Client: The target is an HPt domain-containing protein from Bacteria candidate phyla: MNDQALVLDMKDLLRNAGDDRELLDELADTFVEEVPGWIGRLRAAVSSGDTGETFSVAHSLNGAVAFFKAAAVQRAAAELEAMGLAARLDGAPERLDRLEAHLRELVEVLRAAPWRR

The starting nanobody, numbered sequentially along the chain, is: EVQLVESGGGLVQAGDSLRLSCTASGRTDNIGMTAWFRQAPGKEREFVSVIRLDSGSTDYADSVRGRFSISADSAKNTVYLQMNSLKPEDTAVYYCAVSYFKRLKRPYAPQVYQHWGQGTQVTVSS

Modelled complex:
Amino acid sequence: MNDQALVLDMKDLLRNAGDDRELLDELADTFVEEVPGWIGRLRAAVSSGDTGETFSVAHSLNGAVAFFKAAAVQRAAAELEAMGLAARLDGAPERLDRLEAHLRELVEVLRAAPWRR
Amino acid sequence: EVQLVESGGGLVQAGDSLRLSCTASGRTDNIGMTAWFRQAPGKEREFVSVIRLDSGSTDYADSVRGRFSISADSAKNTVYLQMNSLKPEDTAVYYCAVSYFKRLKRPYAPQVYQHWGQGTQVTVSS
Repeated sequence: MNDQALVLDMKDLLRNAGDDRELLDELADTFVEEVPGWIGRLRAAVSSGDTGETFSVAHSLNGAVAFFKAAAVQRAAAELEAMGLAARLDGAPERLDRLEAHLRELVEVLRAAPWRR
Repeated sequence: EVQLVESGGGLVQAGDSLRLSCTASGRTDNIGMTAWFRQAPGKEREFVSVIRLDSGSTDYADSVRGRFSISADSAKNTVYLQMNSLKPEDTAVYYCAVSYFKRLKRPYAPQVYQHWGQGTQVTVSS
């Protein structure tokens, strides 16, 4: 599998928001504001071996990011979700590092998105 | 995954009251908002009410404001919609939906909700 750079289809996202640019702006801003909290909770859960919390946070993150169709983020979150569900966290810190990197890229893309100007 | 089950629908007469319940199961600890939508035959699904679980703050569609009341019982993972002074135009399938976003200024769009119940029928006869 390759680690492709995050690419968002901005016309598709606007269409998914019902052509409501203000809604799309709000979703992007809200997501950007919540990312540090998701990362912090997820890293704490992985560090302490809390598989239930790992599953719960990864699940909610995957659900929230699905609107943006950010496949790399979704795949990375789903891996941690599955690990939490299976109660096996071997390799989870490395997967969390990849998730965080994908999230930082998504945050940058959302902040720079053309529809926001 | 989160599962949502609505209950409490039925056939009533205009002026009657009903209380709908939406019980969440599964991984519920990160639900930020729970909303009710409704869909009448031949119409688009429309927003009814929302509660933000972190603060308890609520909002309502203008068509139901003053008649409907949304509330939550976190111990039971259940959100209620109390519907008073029902009118025939309230006839619809009522759906509950949840969002992992904790706060949005515009919680009215179905697109911001990630999980939906199967719906419960409310029929109000004159």

Consultant: Every structure and outcome here is computed rather than measured.

Client: Binder D29, in CDR1, hydrogen-bonds to target S56 and lies near target E53. Is D29G predicted to be favourable or unfavourable for binding?

Consultant: Favourable, so it becomes the incumbent, our best design so far. Glycine only grazes target S56, H59 and S60. Binder N30 loses some hydrogen bonds, but binder R27 gains one from its backbone to H59. Removing an acid near E53 may help, as may letting the loop settle differently.

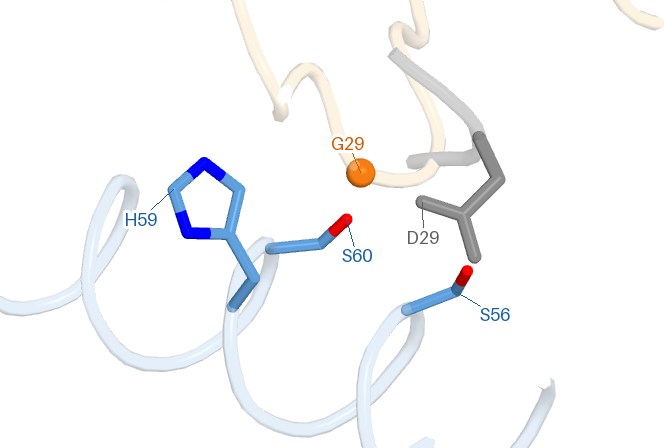
D29G beside target S56, H59 and S60, with the old side chain gray (overlaid on the new pose), the new residue orange and the target blue. Each close-up shows one of several predicted models, with close polar atoms joined by dashes; the text counts only contacts that most of the models share.

Client: Binder F101, in CDR3, rests against target L27, T30, F31 and A64. Would F101L be expected to bind any differently from the incumbent?

Consultant: Yes, more strongly in the model, and it carries forward. Leucine gives up L27, keeps the others and reaches target E34 and W38, while binder R103 gains a backbone hydrogen bond to E34. A smaller hydrophobic group probably fits this patch better.

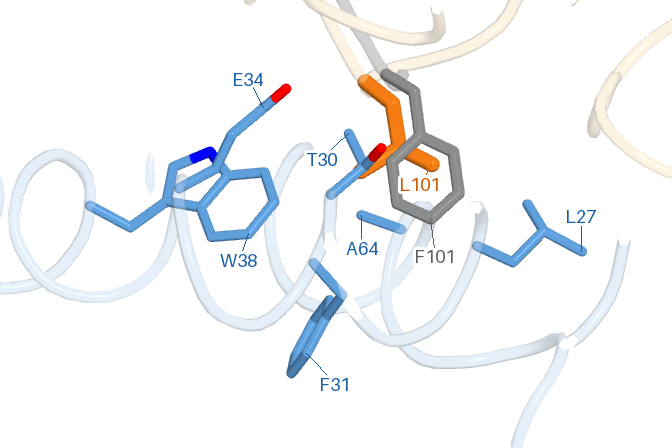
F101L among target L27, T30, F31, E34, W38 and A64.

Client: Binder R103 lies against target E34 and has that backbone bond. Is predicted binding gained or reduced with R103Y?

Consultant: Neither; it's about unchanged, so arginine stays. Tyrosine makes the same contacts, suggesting that the positive charge contributes little.

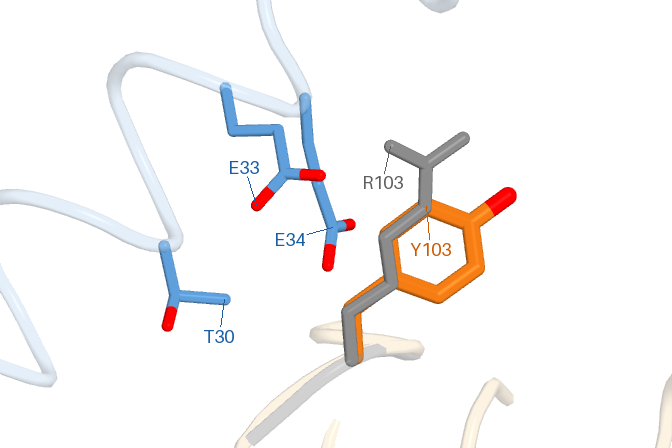
R103Y near target T30, E33 and E34.

Client: Binder L101 touches target T30, F31, E34, W38 and A64. Does L101P improve predicted binding over the incumbent?

Consultant: No, it declines sharply. Proline keeps only A64. Its short ring probably cannot fill the patch, and it also constrains the backbone.

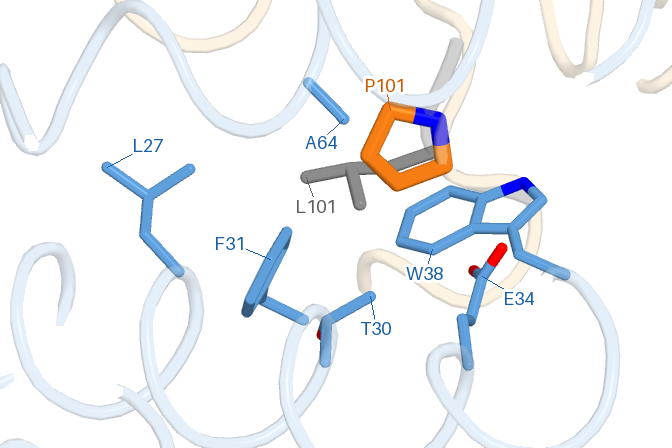
L101P with target T30, F31, E34, W38 and A64.

Client: Binder N30, in CDR1, hydrogen-bonds to target R41, touches S56 and bonds through its backbone to S60. Is modelled binding enhanced by N30H?

Consultant: Yes, enhanced, making this candidate the incumbent. Histidine retains those contacts, adds a hydrogen bond to target E53 and leans on E53 and V57. Its ring can both donate and accept hydrogen bonds, which likely suits a spot between a base and an acid.

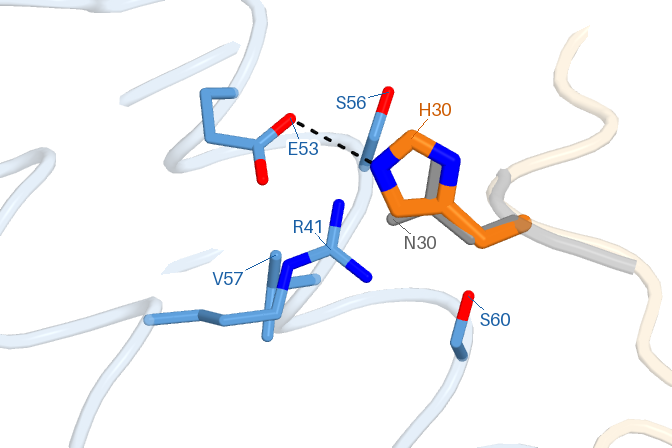
N30H among target R41, E53, S56, V57 and S60.

Client: Binder L104, in CDR3, sits against target E26, L27 and T30. Would L104I make the binder better?

Consultant: Probably not; the prediction looks unchanged, and leucine stays. Isoleucine meets the same residues, so either hydrophobic shape seems to serve. Binder R106 loses its salt bridge to target E22 without an evident net cost.

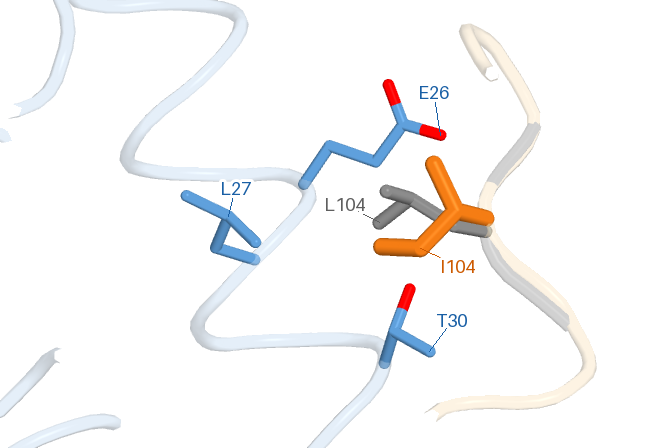
L104I against target E26, L27 and T30.

Client: Binder R27, in CDR1, touches target F55 and L85, with its backbone bonded to H59. How does R27Q affect predicted binding?

Consultant: It looks neutral, so we keep arginine. Glutamine loses L85 but preserves the F55 contact and the backbone bond, which may be what matters here.

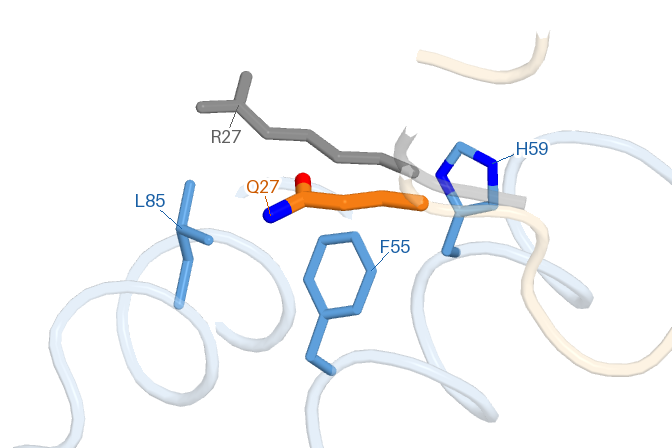
R27Q near target F55, H59 and L85.

Client: Binder Q111, in CDR3, contacts target A17. Would Q111A bind any differently in the model?

Consultant: No, essentially no differently, and the incumbent stands. Alanine merely brushes target N16 and F67, so the glutamine's contact appears dispensable.

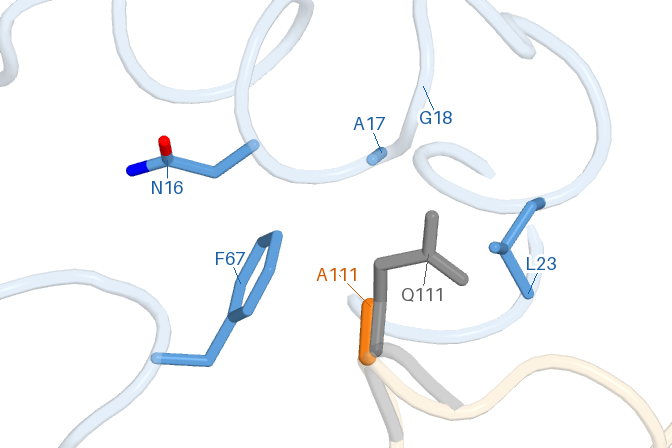
Q111A near target N16, A17 and F67.

Client: The next candidate pairs H30N with Q111E. Binder H30 engages target R41, E53, S56, V57 and S60, while Q111 meets target A17. Is predicted binding gained or reduced?

Consultant: Reduced, so neither mutation is kept. Asparagine loses E53 and V57, while glutamate touches N16 and A17. The earlier comparison at position 30 makes that reversal the likely cause, but the effect of Q111E isn't isolated.

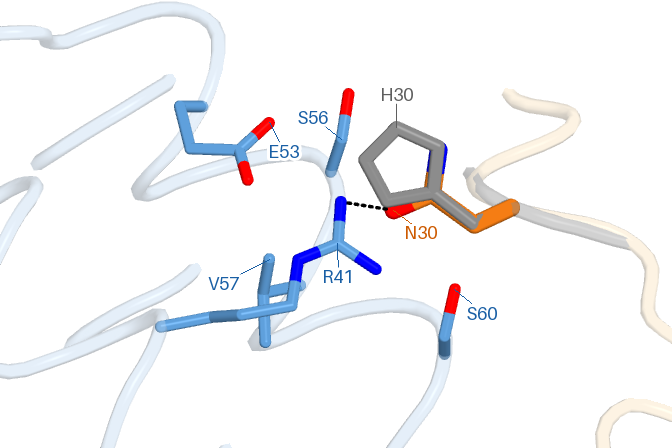
The H30N mutation with target R41, E53, S56, V57 and S60.

Client: Binder Y100, in CDR3, hydrogen-bonds to target H59 and lies along H59, S60, G63 and A64. Does Y100I improve on the incumbent's predicted binding?

Consultant: No, it falls steeply. Isoleucine touches target W38, S60 and A64 but cannot make the H59 bond. Binder L101 also loses target A64, and binder Q114 loses target G63, so tyrosine may help position the surrounding loop.

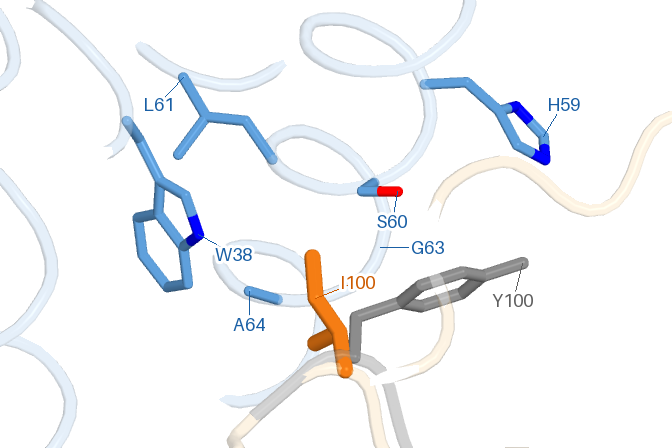
Y100I near target W38, H59, S60, G63 and A64.

Client: Binder R103 touches target E34 and bonds to it through the backbone, while P107, also in CDR3, has no lasting target contact. Is modelled binding enhanced by R103N with P107T?

Consultant: Yes, enhanced, and both enter the incumbent. Asparagine keeps the backbone bond and adds a side-chain hydrogen bond to E34. Threonine makes no consistent contact either. The added bond is a plausible explanation, but replacing proline could alter the loop, so neither mutation earns the credit alone.

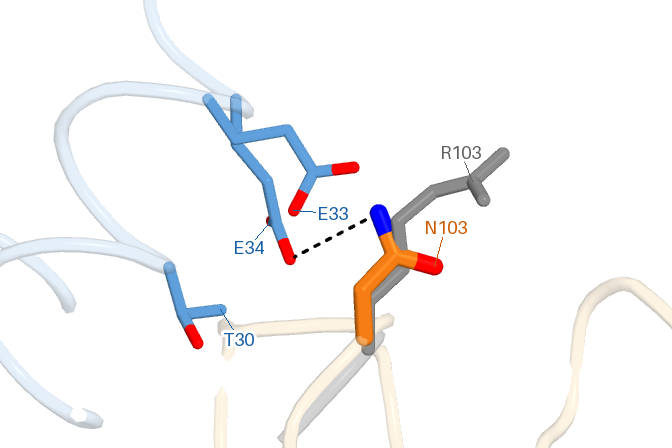
The R103N mutation near target T30, E33 and E34.

Client: In this incumbent, binder Y100 bonds to target H59 and covers S60, G63 and A64. Would Y100L make the binder better?

Consultant: Probably not; the prediction looks far worse. Leucine covers the same stretch but lacks the H59 bond, and binder L101 and Q114 again lose their contacts with A64 and G63. Hydrophobic bulk alone seems insufficient.

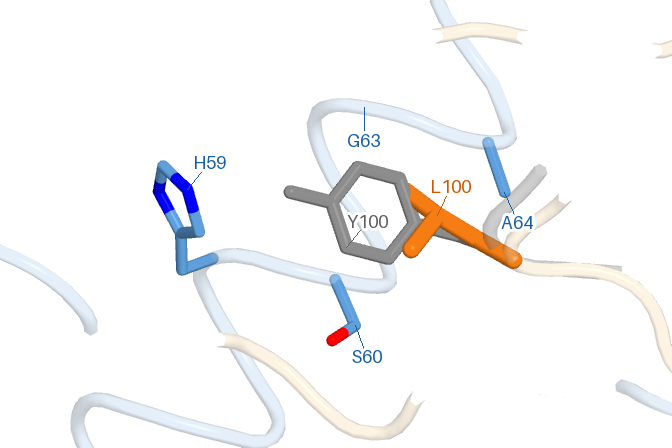
Y100L with target H59, S60, G63 and A64.

Client: Binder G29 only skims target S56, H59 and S60. Is G29Q favourable or unfavourable in the predictions?

Consultant: Unfavourable, so glycine stays. Glutamine makes just glancing contact with target E53 and S56. Binder R27 loses its backbone bond to H59, and binder H30 loses target R41. Even an uncharged side chain appears to disturb CDR1.

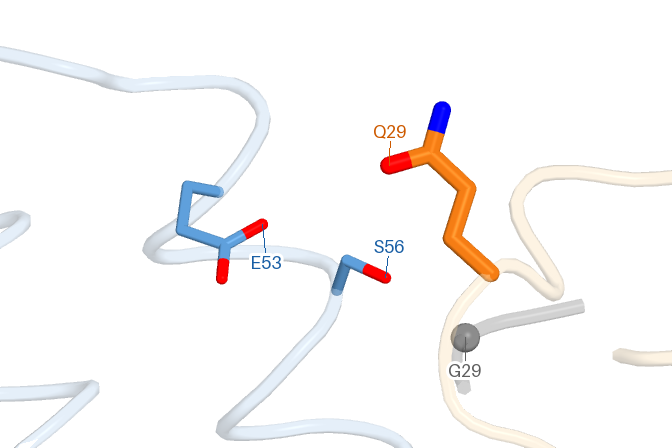
G29Q near target E53 and S56, with the old binder overlaid on the new pose.

Client: Back to binder L104, against target E26, L27 and T30. Would L104R be expected to bind differently?

Consultant: Yes, far more weakly in the prediction. The model finds no reliable binding arrangement, so there are no new contacts to interpret. Since isoleucine is tolerated, the site probably needs a compact hydrophobic group, despite the nearby acid.

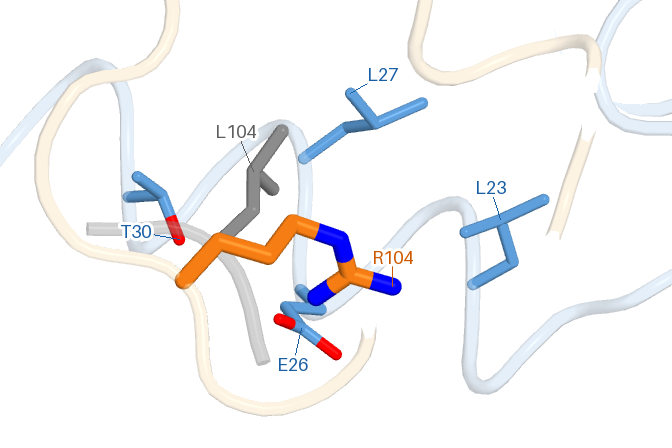
L104R near target L23, E26, L27 and T30, with the variant overlaid on the incumbent's pose.

Client: And G29A, where the binder's glycine lightly meets target S56, H59 and S60: is predicted binding gained or reduced?

Consultant: Reduced. Alanine grazes the same residues, and binder R106 gains a salt bridge to target D20, but the backbone bond from binder R27 to H59 disappears. That bond is absent with aspartate, glutamine and alanine alike, suggesting that the loop needs glycine's small size or backbone freedom.

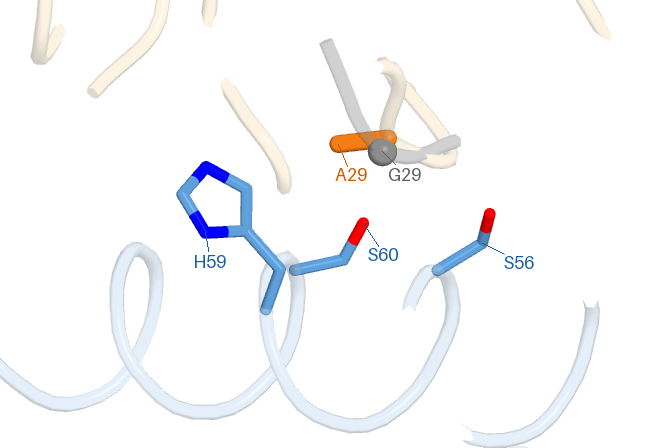
G29A beside target S56, H59 and S60.

Client: Binder Y100 still bonds to target H59 and rests on S60, G63 and A64. With N103 and T107 now present, does Y100I improve predicted binding?

Consultant: No, it again drops heavily. Isoleucine touches S60, G63 and A64 this time, yet the H59 bond and the same neighbouring contacts are lost. Tyrosine's ring, its hydroxyl or both seem necessary in either background.

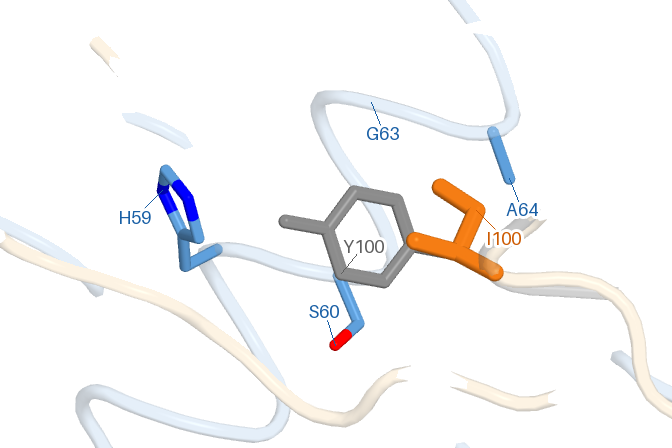
Y100I on the current incumbent, with target H59, S60, G63 and A64.

Client: Binder K102, in CDR3, hydrogen-bonds to target E34 through its backbone. Is modelled binding enhanced by K102F?

Consultant: No, diminished, so lysine stays. The backbone bond survives, although binder H30 packs less closely with target R41. The contacts don't clearly explain the decline.

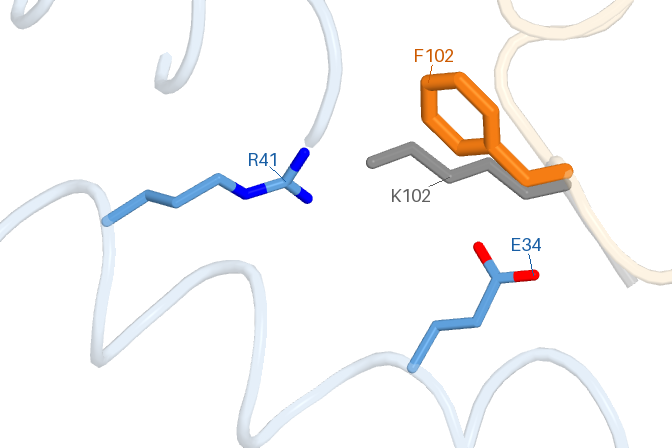
K102F near target E34 and R41.

Client: Which design comes out best overall?

Consultant: The one carrying D29G, N30H, F101L, R103N and P107T. It has a confidently modelled interface and is predicted to bind far better than the starting nanobody: EVQLVESGGGLVQAGDSLRLSCTASGRTGHIGMTAWFRQAPGKEREFVSVIRLDSGSTDYADSVRGRFSISADSAKNTVYLQMNSLKPEDTAVYYCAVSYLKNLKRTYAPQVYQHWGQGTQVTVSS

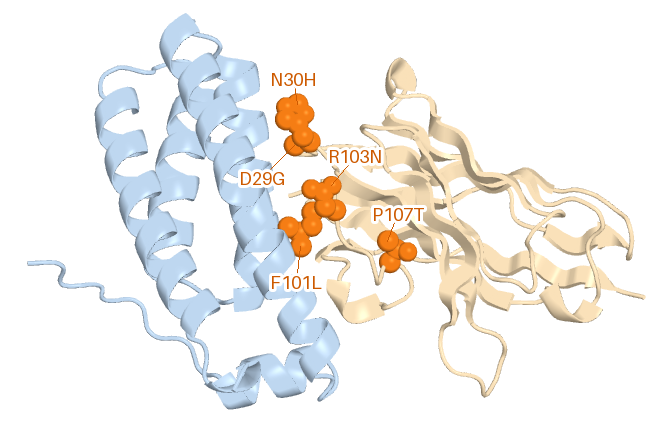
The final complex, with the target pale blue, the binder pale orange and the side chains that differ from the start as orange spheres.

Client: What does this target want from a binder?

Consultant: In CDR3, the predictions favor tyrosine at 100, bonded to target H59; leucine at 101, against target F31, W38 and A64; and leucine or isoleucine at 104, beside target L27. Backbone hydrogen bonds tie this loop to target E34 and E26. Lysine is preferred to phenylalanine at 102, and asparagine at 103 is favored together with threonine at 107.

In CDR1, they favor glycine at 29 and histidine at 30, bridging target R41 and E53. Binder positions 27 and 111 appear more forgiving. The changes to avoid are a side chain at 29 and, above all, an aliphatic residue at 100, proline at 101 or arginine at 104.